Biochemist: The chemical problem is a largely helical surface that mixes greasy side chains with amides and charges, so a binder must cover the former without stranding the latter. The target is a Fido domain-containing protein from Candidatus Woesearchaeota, and the binder is a nanobody, both numbered sequentially.

Target: MIFEKKKSIKRLCSIVVQIKKLKLEELCRWYEKHKRKYPPLLLAAVMHNQFEKIHLFQDGNDRVGRLLLNYVLLQHKYPPINIRLKDRGRYYKCLQEYNQKNDIKPTLKFLISQYKKQF

Starting nanobody: QVQLVESVGGLVQPGDSLRLSCAASGPTFSVAGMAWFRQVPGKEREFVSHITRNGRTKYADSVEGRFTISRDSAKRTVYLQMNTLAPEDTAAYYCAAMSLGIPFYKDPDNYDSWGQGTLVTVSS

Co-folded model of the target and the binder:
């Protein structure tokens, strides 16, 4: 019974990893296709939130997602954004809204507010 | 690759109703959202309606209140109920699917799978 559960968990994890790999590859293709079509802050917000949505089940994904956000901003010659600890509650709420409602506007407004605070 | 097959459309009178269906096959587990677009010859594809995996719906202003997008419990078939049809609704209707759930659902470029289209004609 324990061995059967472990085997079942391993197979589910393998399928989840395969799905994540396919989704990440599609996300990269989407970025390359549309990277000049959308405003850079909006593009960065979508890339960040899509990455976080794909990696929902891993600790530390927030740091990697924030690195991706800043990579996209820097690639488009925008200053990087630092999300302070006191703003983390708003940040997570924006991610929750995106995951539940597929609405990028709260995240975009949050990122704009961060720029106003830092510059 | 997800394959999409629309039901046969039709010729109807103004004020009539018509229901389109779109059956999805293939790796449908990866579909985050589905939509209907329509196209009149000589014009670009126009957004009609969108439904997410969790059932949230969106409509173009021109069809809101008249059209309803839905899907079956197995989430493999999407429907478009079109009520109070008018001649301006005459178009080829296309079913589309997106794998990533990109929030720009009105842009046809964000859909990676398409049906072949089905003609709906509302007589004048």
């Amino acid at each position: 019974m324990i061995f059967e559960k472990k085997k079942s968990i391993k197979r589910l994890c393998s399928i989840v990893v395969q799905i994540k790999k396919l989704k990440l590859e599609e996300l990269c293709r989407w970025y390359e296709k549309h990277k000049r079509k959308y405003p850079p802050l909006l593009l960065a917000a979508v890339m960040h939130n899509q990455f976080e949505k794909i990696h929902l089940f891993q600790d530390g994904n927030d740091r990697v997602g924030r690195l991706l956000l800043n990579y996209v901003l820097l690639q488009h010659k925008y200053p990087p954004i630092n999300i302070r600890l006191k703003d983390r509650g708003r940040y997570y709420k924006c991610l929750q809204e995106y995951n539940q409602k597929n609405d990028i506007k709260p995240t975009l407004k949050f990122l704009i507010s961060q720029y106003k605070k830092q510059f | 690759q997800v394959q999409l097959v629309e039901s046969v459309g039709g010729l109807v009178q103004p004020g009539d109703s018509l229901r389109l269906s779109c059956a999805a096959s293939g790796p449908t587990f990866s579909v985050a959202g589905m939509a209907w677009f329509r196209q009149v010859p000589g014009k670009e594809r126009e957004f009609v309606s969108h439904i997410t995996r969790n059932g949230r719906t969106k409509y173009a202003d021109s069809v809101e209140g008249r059209f309803t997008i839905s899907r079956d419990s197995a989430k493999r078939t999407v429907y478009l109920q079109m009520n109070t049809l008018a001649p301006e609704d005459t178009a080829a209707y296309y079913c589309a699917a997106m794998s990533l759930g990109i929030p720009f659902y009105k842009d046809p470029d964000n859909y990676d799978s398409w049906g072949q289209g089905t003609l709906v004609t509302v007589s004048s």

Structural biologist: Nothing here is measured: every structure and effect is a computed prediction. Initially, the binder's CDR3 loop lays Leu100, Ile102, Pro103 and Phe104 against the target's helices, while CDR2 meets target Gln100 and Lys101.

Biochemist: Does a trial with the binder's tyrosine in place of Arg56 and leucine in place of Ile102 sacrifice binding strength?

Structural biologist: No, predicted strength improves, making this the parent sequence. Tyr56 still packs against target Lys101, and Leu102 against target Trp30 and Gln50. Removing a positive charge beside lysine may help, though neither swap is isolated.

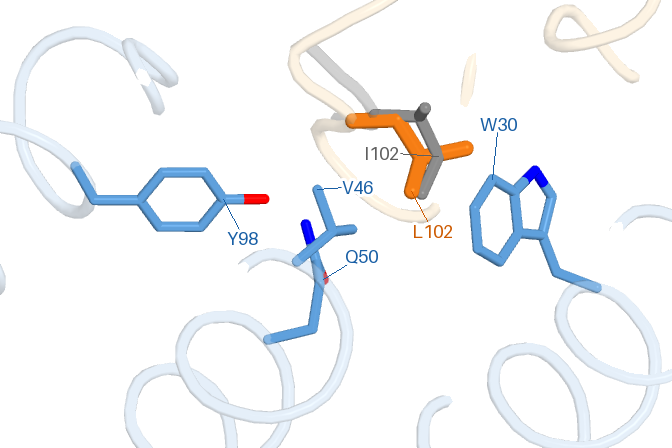
Leucine in place of Ile102 near target Trp30 and Gln50, with old side chains gray, new ones orange and target residues blue. Throughout, dashed lines are the polar contacts of just the one model drawn; a bond that most other predictions lack is treated as absent in the text.

Biochemist: Would isoleucine in place of Ser99 and proline in place of Leu100 bind better or worse?

Structural biologist: Far worse than the parent sequence, in prediction, with no reliable pose. Ser99 hydrogen-bonds to target Glu26, and Leu100 covers target Trp30. Isoleucine lacks the hydroxyl, and proline may distort the loop.

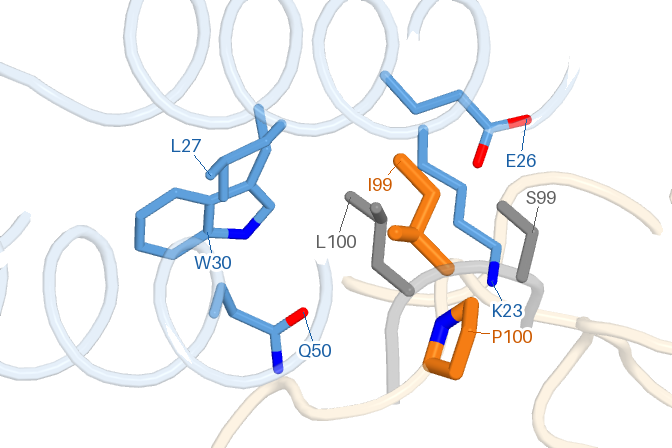
Isoleucine at 99 and proline at 100, near target Lys23, Glu26 and Trp30.

Biochemist: With aspartate in place of Ser30, asparagine in place of Thr52 and Lys58, and phenylalanine in place of Gly101, how would the binder fare?

Structural biologist: Likely better, and all four carry forward. Where glycine offers only backbone bonds, Phe101 adds packing against target Lys53, Tyr98, Asn99 and Asn102. Asn52 turns a glancing contact into hydrogen bonds with target Asn102 and the Gln100 backbone. Both plausibly contribute; Asp30 and Asn58 merely graze the surface.

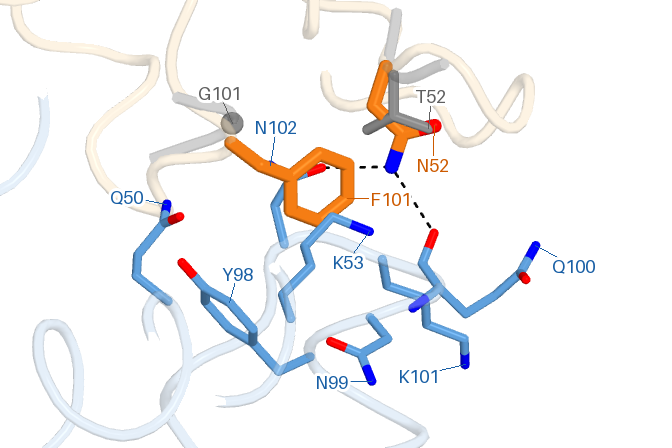
Phenylalanine at 101 and asparagine at 52, near target Lys53, Tyr98, Gln100 and Asn102.

Biochemist: Give a verdict on arginine in place of Tyr56 and tyrosine in place of Asn58: tighter, looser or the same?

Structural biologist: Much looser, as modelled. The new residues bond to the target backbone at Gln100 and Lys101, but binder Asn52 loses both hydrogen bonds, apparently a poor exchange.

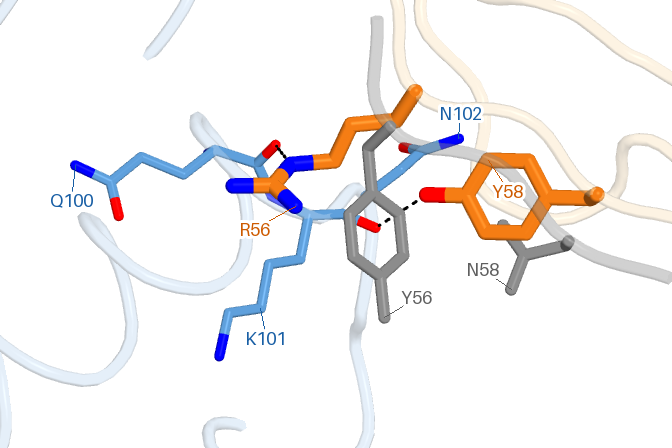
Arginine at 56 and tyrosine at 58, near target Gln100, Lys101 and Asn102.

Biochemist: Do glutamine in place of Asp30 and tyrosine in place of Asn52 tend to improve or spoil binding?

Structural biologist: They are predicted to spoil it badly. Gln30 gains a backbone bond to target Lys23, but Tyr52 keeps only the bond to target Asn102. Binder Asn54 and Phe101 also lose contacts, suggesting the ring crowds its neighbors.

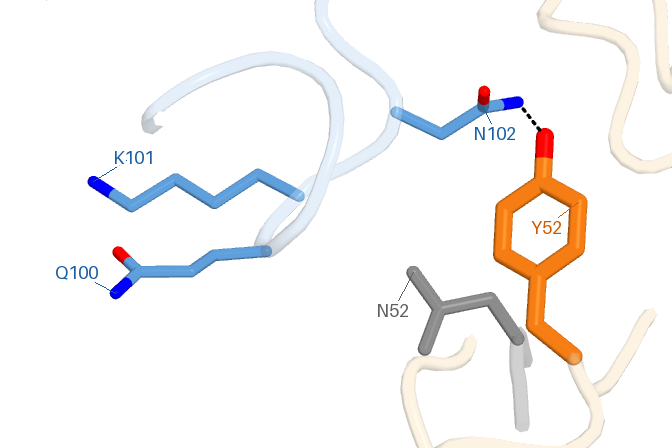
Tyrosine in place of Asn52, near target Gln100, Lys101 and Asn102.

Biochemist: Does binding rise with valine in place of Tyr56 and leucine in place of Pro103?

Structural biologist: No, predicted binding falls steeply, and no pose is dependable. In the parent sequence, Tyr56 rests on target Lys101, and Pro103 nestles among target Val46, Tyr98 and Ile104. Proline's ring may also hold the loop's shape.

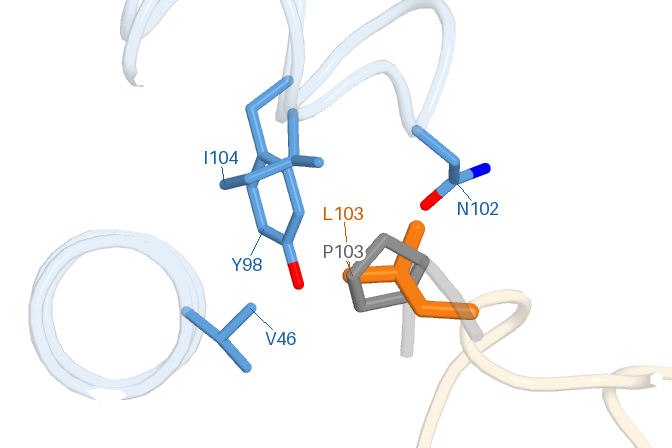
Leucine in place of Pro103, near target Val46, Tyr98 and Ile104.

Biochemist: Do tryptophan in place of Phe29 and glutamine in place of Asn52 sacrifice strength?

Structural biologist: Yes, predicted strength drops. Trp29 only brushes target Ile19. Gln52 trades asparagine's two bonds for one to the target's Lys101 backbone, so the amide may reach too far with an extra carbon.

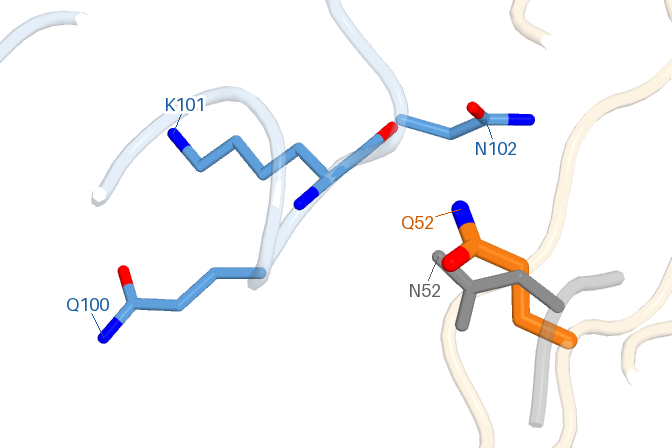
Glutamine in place of Asn52, near target Gln100, Lys101 and Asn102.

Biochemist: Would tryptophan in place of Phe29, serine in place of Asn52, leucine in place of Phe104 and histidine in place of Asp107 bind better or worse?

Structural biologist: Far worse, computationally, without a trustworthy pose. The swaps remove Asn52's amide, Phe104's ring against target Trp30, Tyr38, Leu42 and Val46, and Asp107's salt bridge to target Lys37. Any of these could matter.

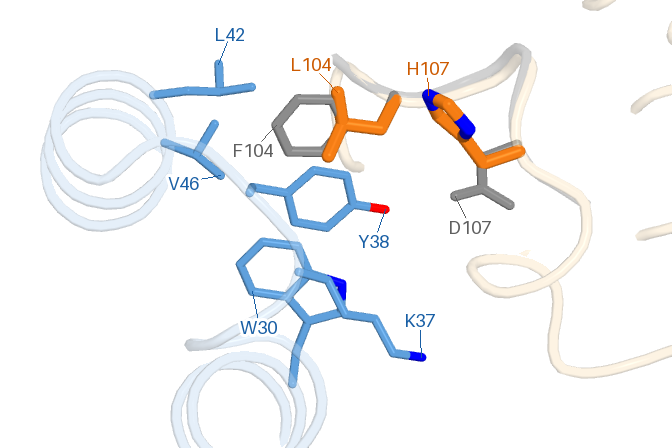
Leucine at 104 and histidine at 107, near target Trp30, Lys37, Tyr38 and Leu42.

Biochemist: How would it fare with alanine in place of Phe29, valine in place of Leu100, glutamine in place of Leu102 and phenylalanine in place of Pro103?

Structural biologist: Likely far worse. Val100 and Gln102 both abandon target Trp30, glutamine turning toward target Lys53 and Tyr98. Phe103 adds target Leu42, but binder Phe101 loses two backbone bonds. The new contacts seem not to repay the rearrangement.

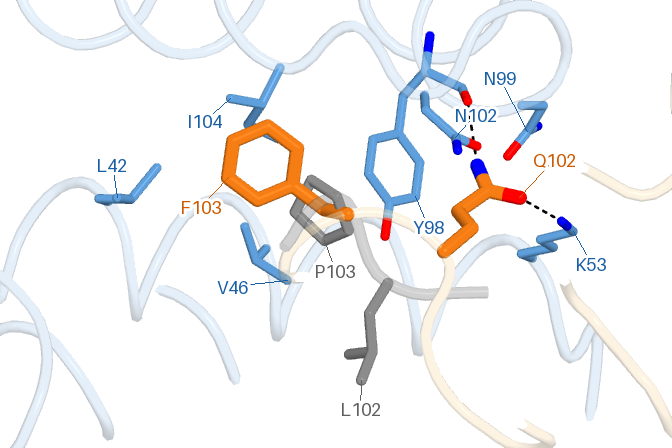
Glutamine at 102 and phenylalanine at 103, near target Leu42, Lys53 and Tyr98.

Biochemist: Your verdict on glutamine in place of Tyr56 and valine in place of Phe101?

Structural biologist: Much looser, by prediction. Gln56 hardly reaches target Lys101. Val101 keeps its backbone bonds but no longer covers target Lys53, Tyr98 or Asn99, and binder Asn52 and Asn54 lose bonds. The rings may support that polar network.

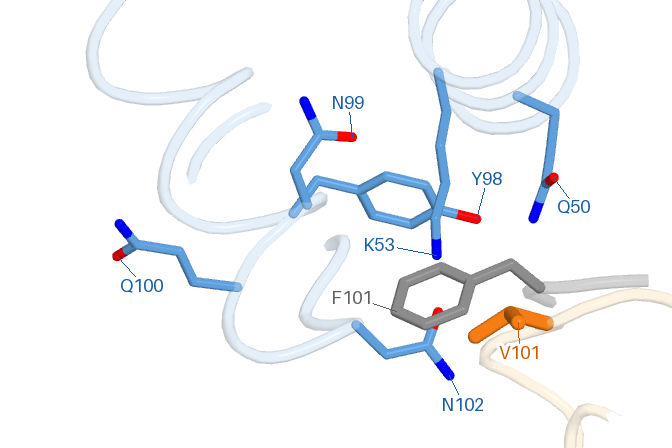
Valine in place of Phe101, near target Lys53, Tyr98, Asn99 and Asn102.

Biochemist: Do tyrosine in place of Phe104 and histidine in place of Asp109 improve or spoil binding?

Structural biologist: They are expected to spoil it severely. Tyr104 keeps the same partners but brings a hydroxyl into a greasy patch, while His109 forfeits the salt bridge to target Lys37. Either could be responsible.

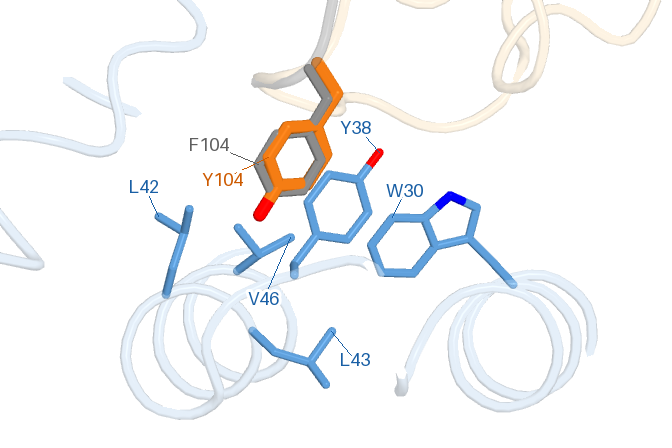
Tyrosine in place of Phe104, near target Trp30, Tyr38, Leu42 and Val46.

Biochemist: Does binding rise with serine in place of Phe29 and glutamate in place of Met98?

Structural biologist: Yes, it rises in the prediction, giving a new parent sequence. Neither old residue holds steady contact, and of the new pair only Glu98 grazes the target, at Asn102. Binder Leu100 and Phe101 gain backbone bonds to target Gln50 and Asn102, respectively, so the benefit may be indirect.

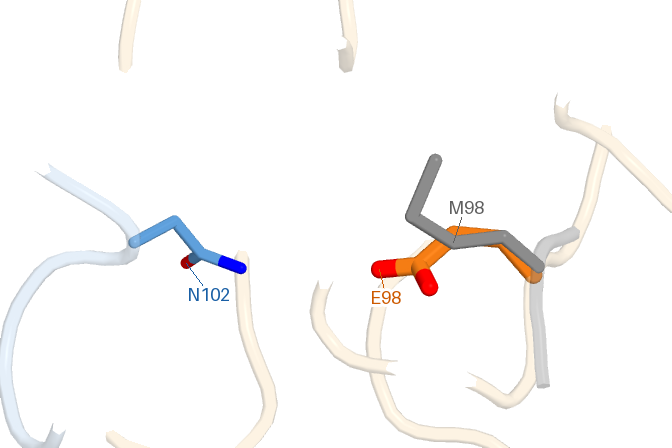
Glutamate in place of Met98, near target Asn102.

Biochemist: Do tyrosine in place of Ser99 and arginine in place of Lys106 sacrifice strength?

Structural biologist: No, computed strength improves, and both carry forward. Tyr99 gives up serine's bonds to target Lys23 and Glu26, and position 106 still makes no lasting contact. Binder Tyr105 now packs against target Asn102, but the contacts do not clearly explain the gain.

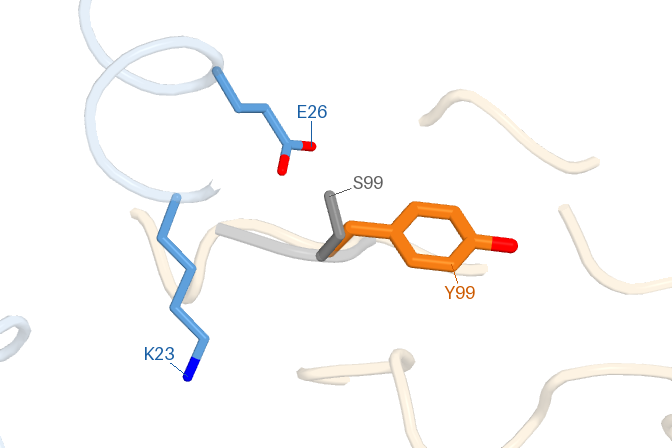
Tyrosine in place of Ser99, near target Lys23 and Glu26.

Biochemist: Would glycine in place of Asn54, threonine in place of Tyr56, glutamine in place of Phe101 and isoleucine in place of Leu102 bind better or worse?

Structural biologist: Far worse than the parent sequence, as modelled. Gly54 and Thr56 let go of the target's 99–101 stretch, and binder Asn52 loses its bonds. Gln101 sheds packing against target Lys53 and Asn99. CDR2's grip appears largely undone.

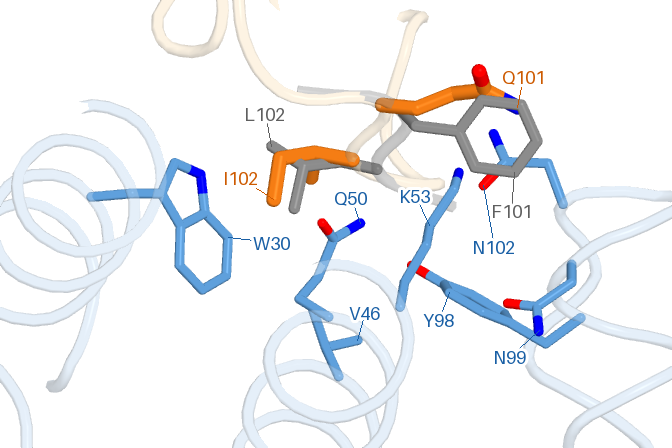
Glutamine at 101 and isoleucine at 102, near target Trp30, Gln50, Lys53 and Asn102.

Biochemist: How would leucine in place of Asn54 and glutamate in place of Asp109 fare?

Structural biologist: Likely worse. Glu109 preserves the salt bridge to target Lys37. Leu54 still packs against target Gln100, but cannot make asparagine's hydrogen bonds to the Asn99 and Gln100 backbone, the likelier cost.

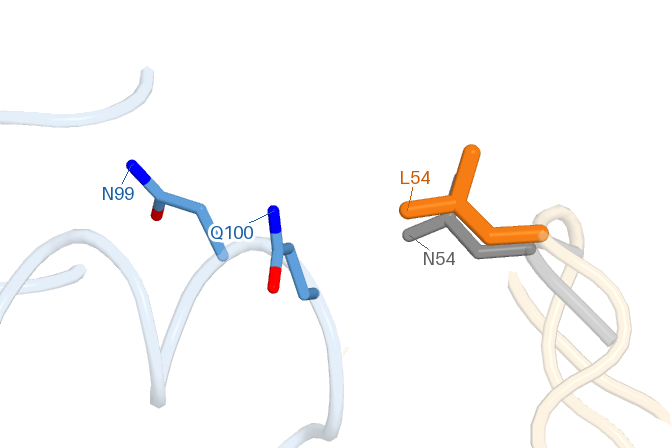
Leucine in place of Asn54, near target Asn99 and Gln100.

Biochemist: Your verdict on threonine in place of Asn52, serine in place of Arg53, glutamine in place of Phe101 and isoleucine in place of Leu102?

Structural biologist: Much looser, in prediction. Position 53 has no stable contact either way. Thr52 loses asparagine's bonds, Gln101 covers less than the ring, and Ile102 drops a backbone bond to target Asn102, so several losses probably combine.

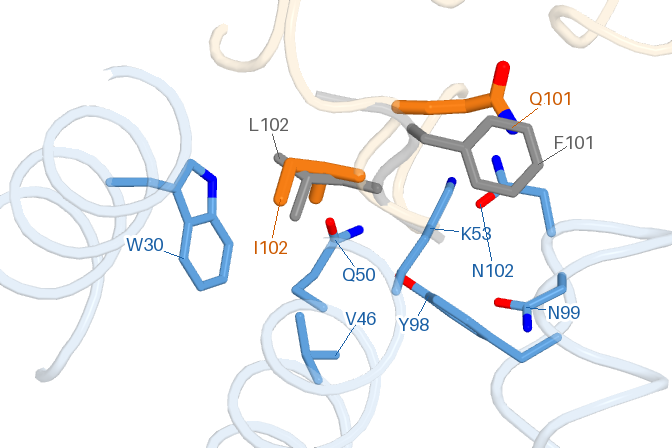
Glutamine at 101 and isoleucine at 102, near target Gln50, Lys53, Asn99 and Asn102.

Biochemist: Do just threonine in place of Asn52 and isoleucine in place of Leu102 improve or spoil binding?

Structural biologist: They are predicted to spoil it greatly, even with Phe101 retained. Ile102 keeps leucine's contacts, whereas Thr52 only skims target Gln100 and Asn102. That points toward the missing amide, though isoleucine's branching could also disturb the loop.

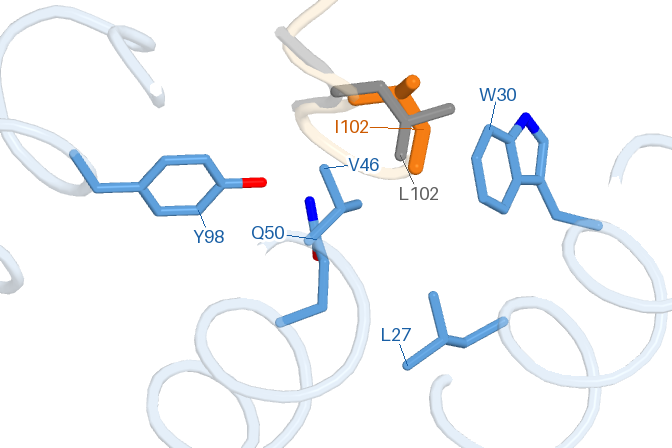
Isoleucine in place of Leu102, near target Trp30, Val46 and Gln50.

Biochemist: Which design is best overall?

Structural biologist: The parent sequence that gains Tyr99 and Arg106. It is predicted to bind far better than the start, with a confidently modelled interface.

Final nanobody: QVQLVESVGGLVQPGDSLRLSCAASGPTSDVAGMAWFRQVPGKEREFVSHINRNGYTNYADSVEGRFTISRDSAKRTVYLQMNTLAPEDTAAYYCAAEYLFLPFYRDPDNYDSWGQGTLVTVSS

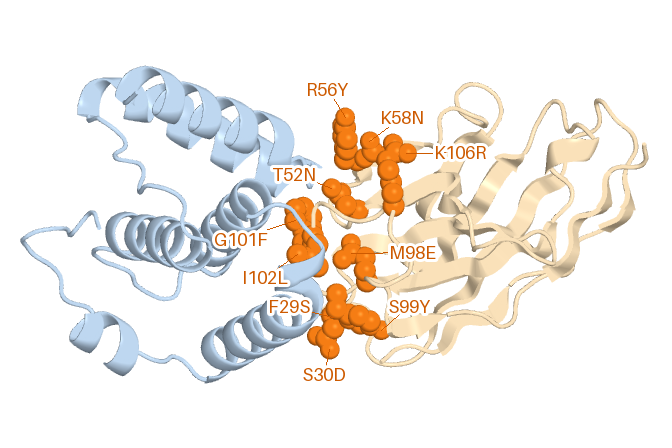
The final complex, with target pale blue, binder pale orange and side chains differing from the start as orange spheres.

Biochemist: What does this target want from a binder?

Structural biologist: The predictions favor a hydrophobic CDR3 core: Leu100 and Leu102 over target Trp30, an aromatic Phe101 against target Lys53 and Asn99, compact Pro103 beside target Val46 and Tyr98, and Phe104 against target Tyr38 and Leu42. Around it, they favor short amides at binder 52 and 54 to bond with the target's 99–102 stretch, Tyr56 against target Lys101, and acids at binder 107 and 109 facing target Lys37.

They disfavor resizing Asn52, shrinking Phe101, enlarging Pro103, adding polarity to that core or removing those acids. Since every trial combines swaps, each individual preference remains an inference.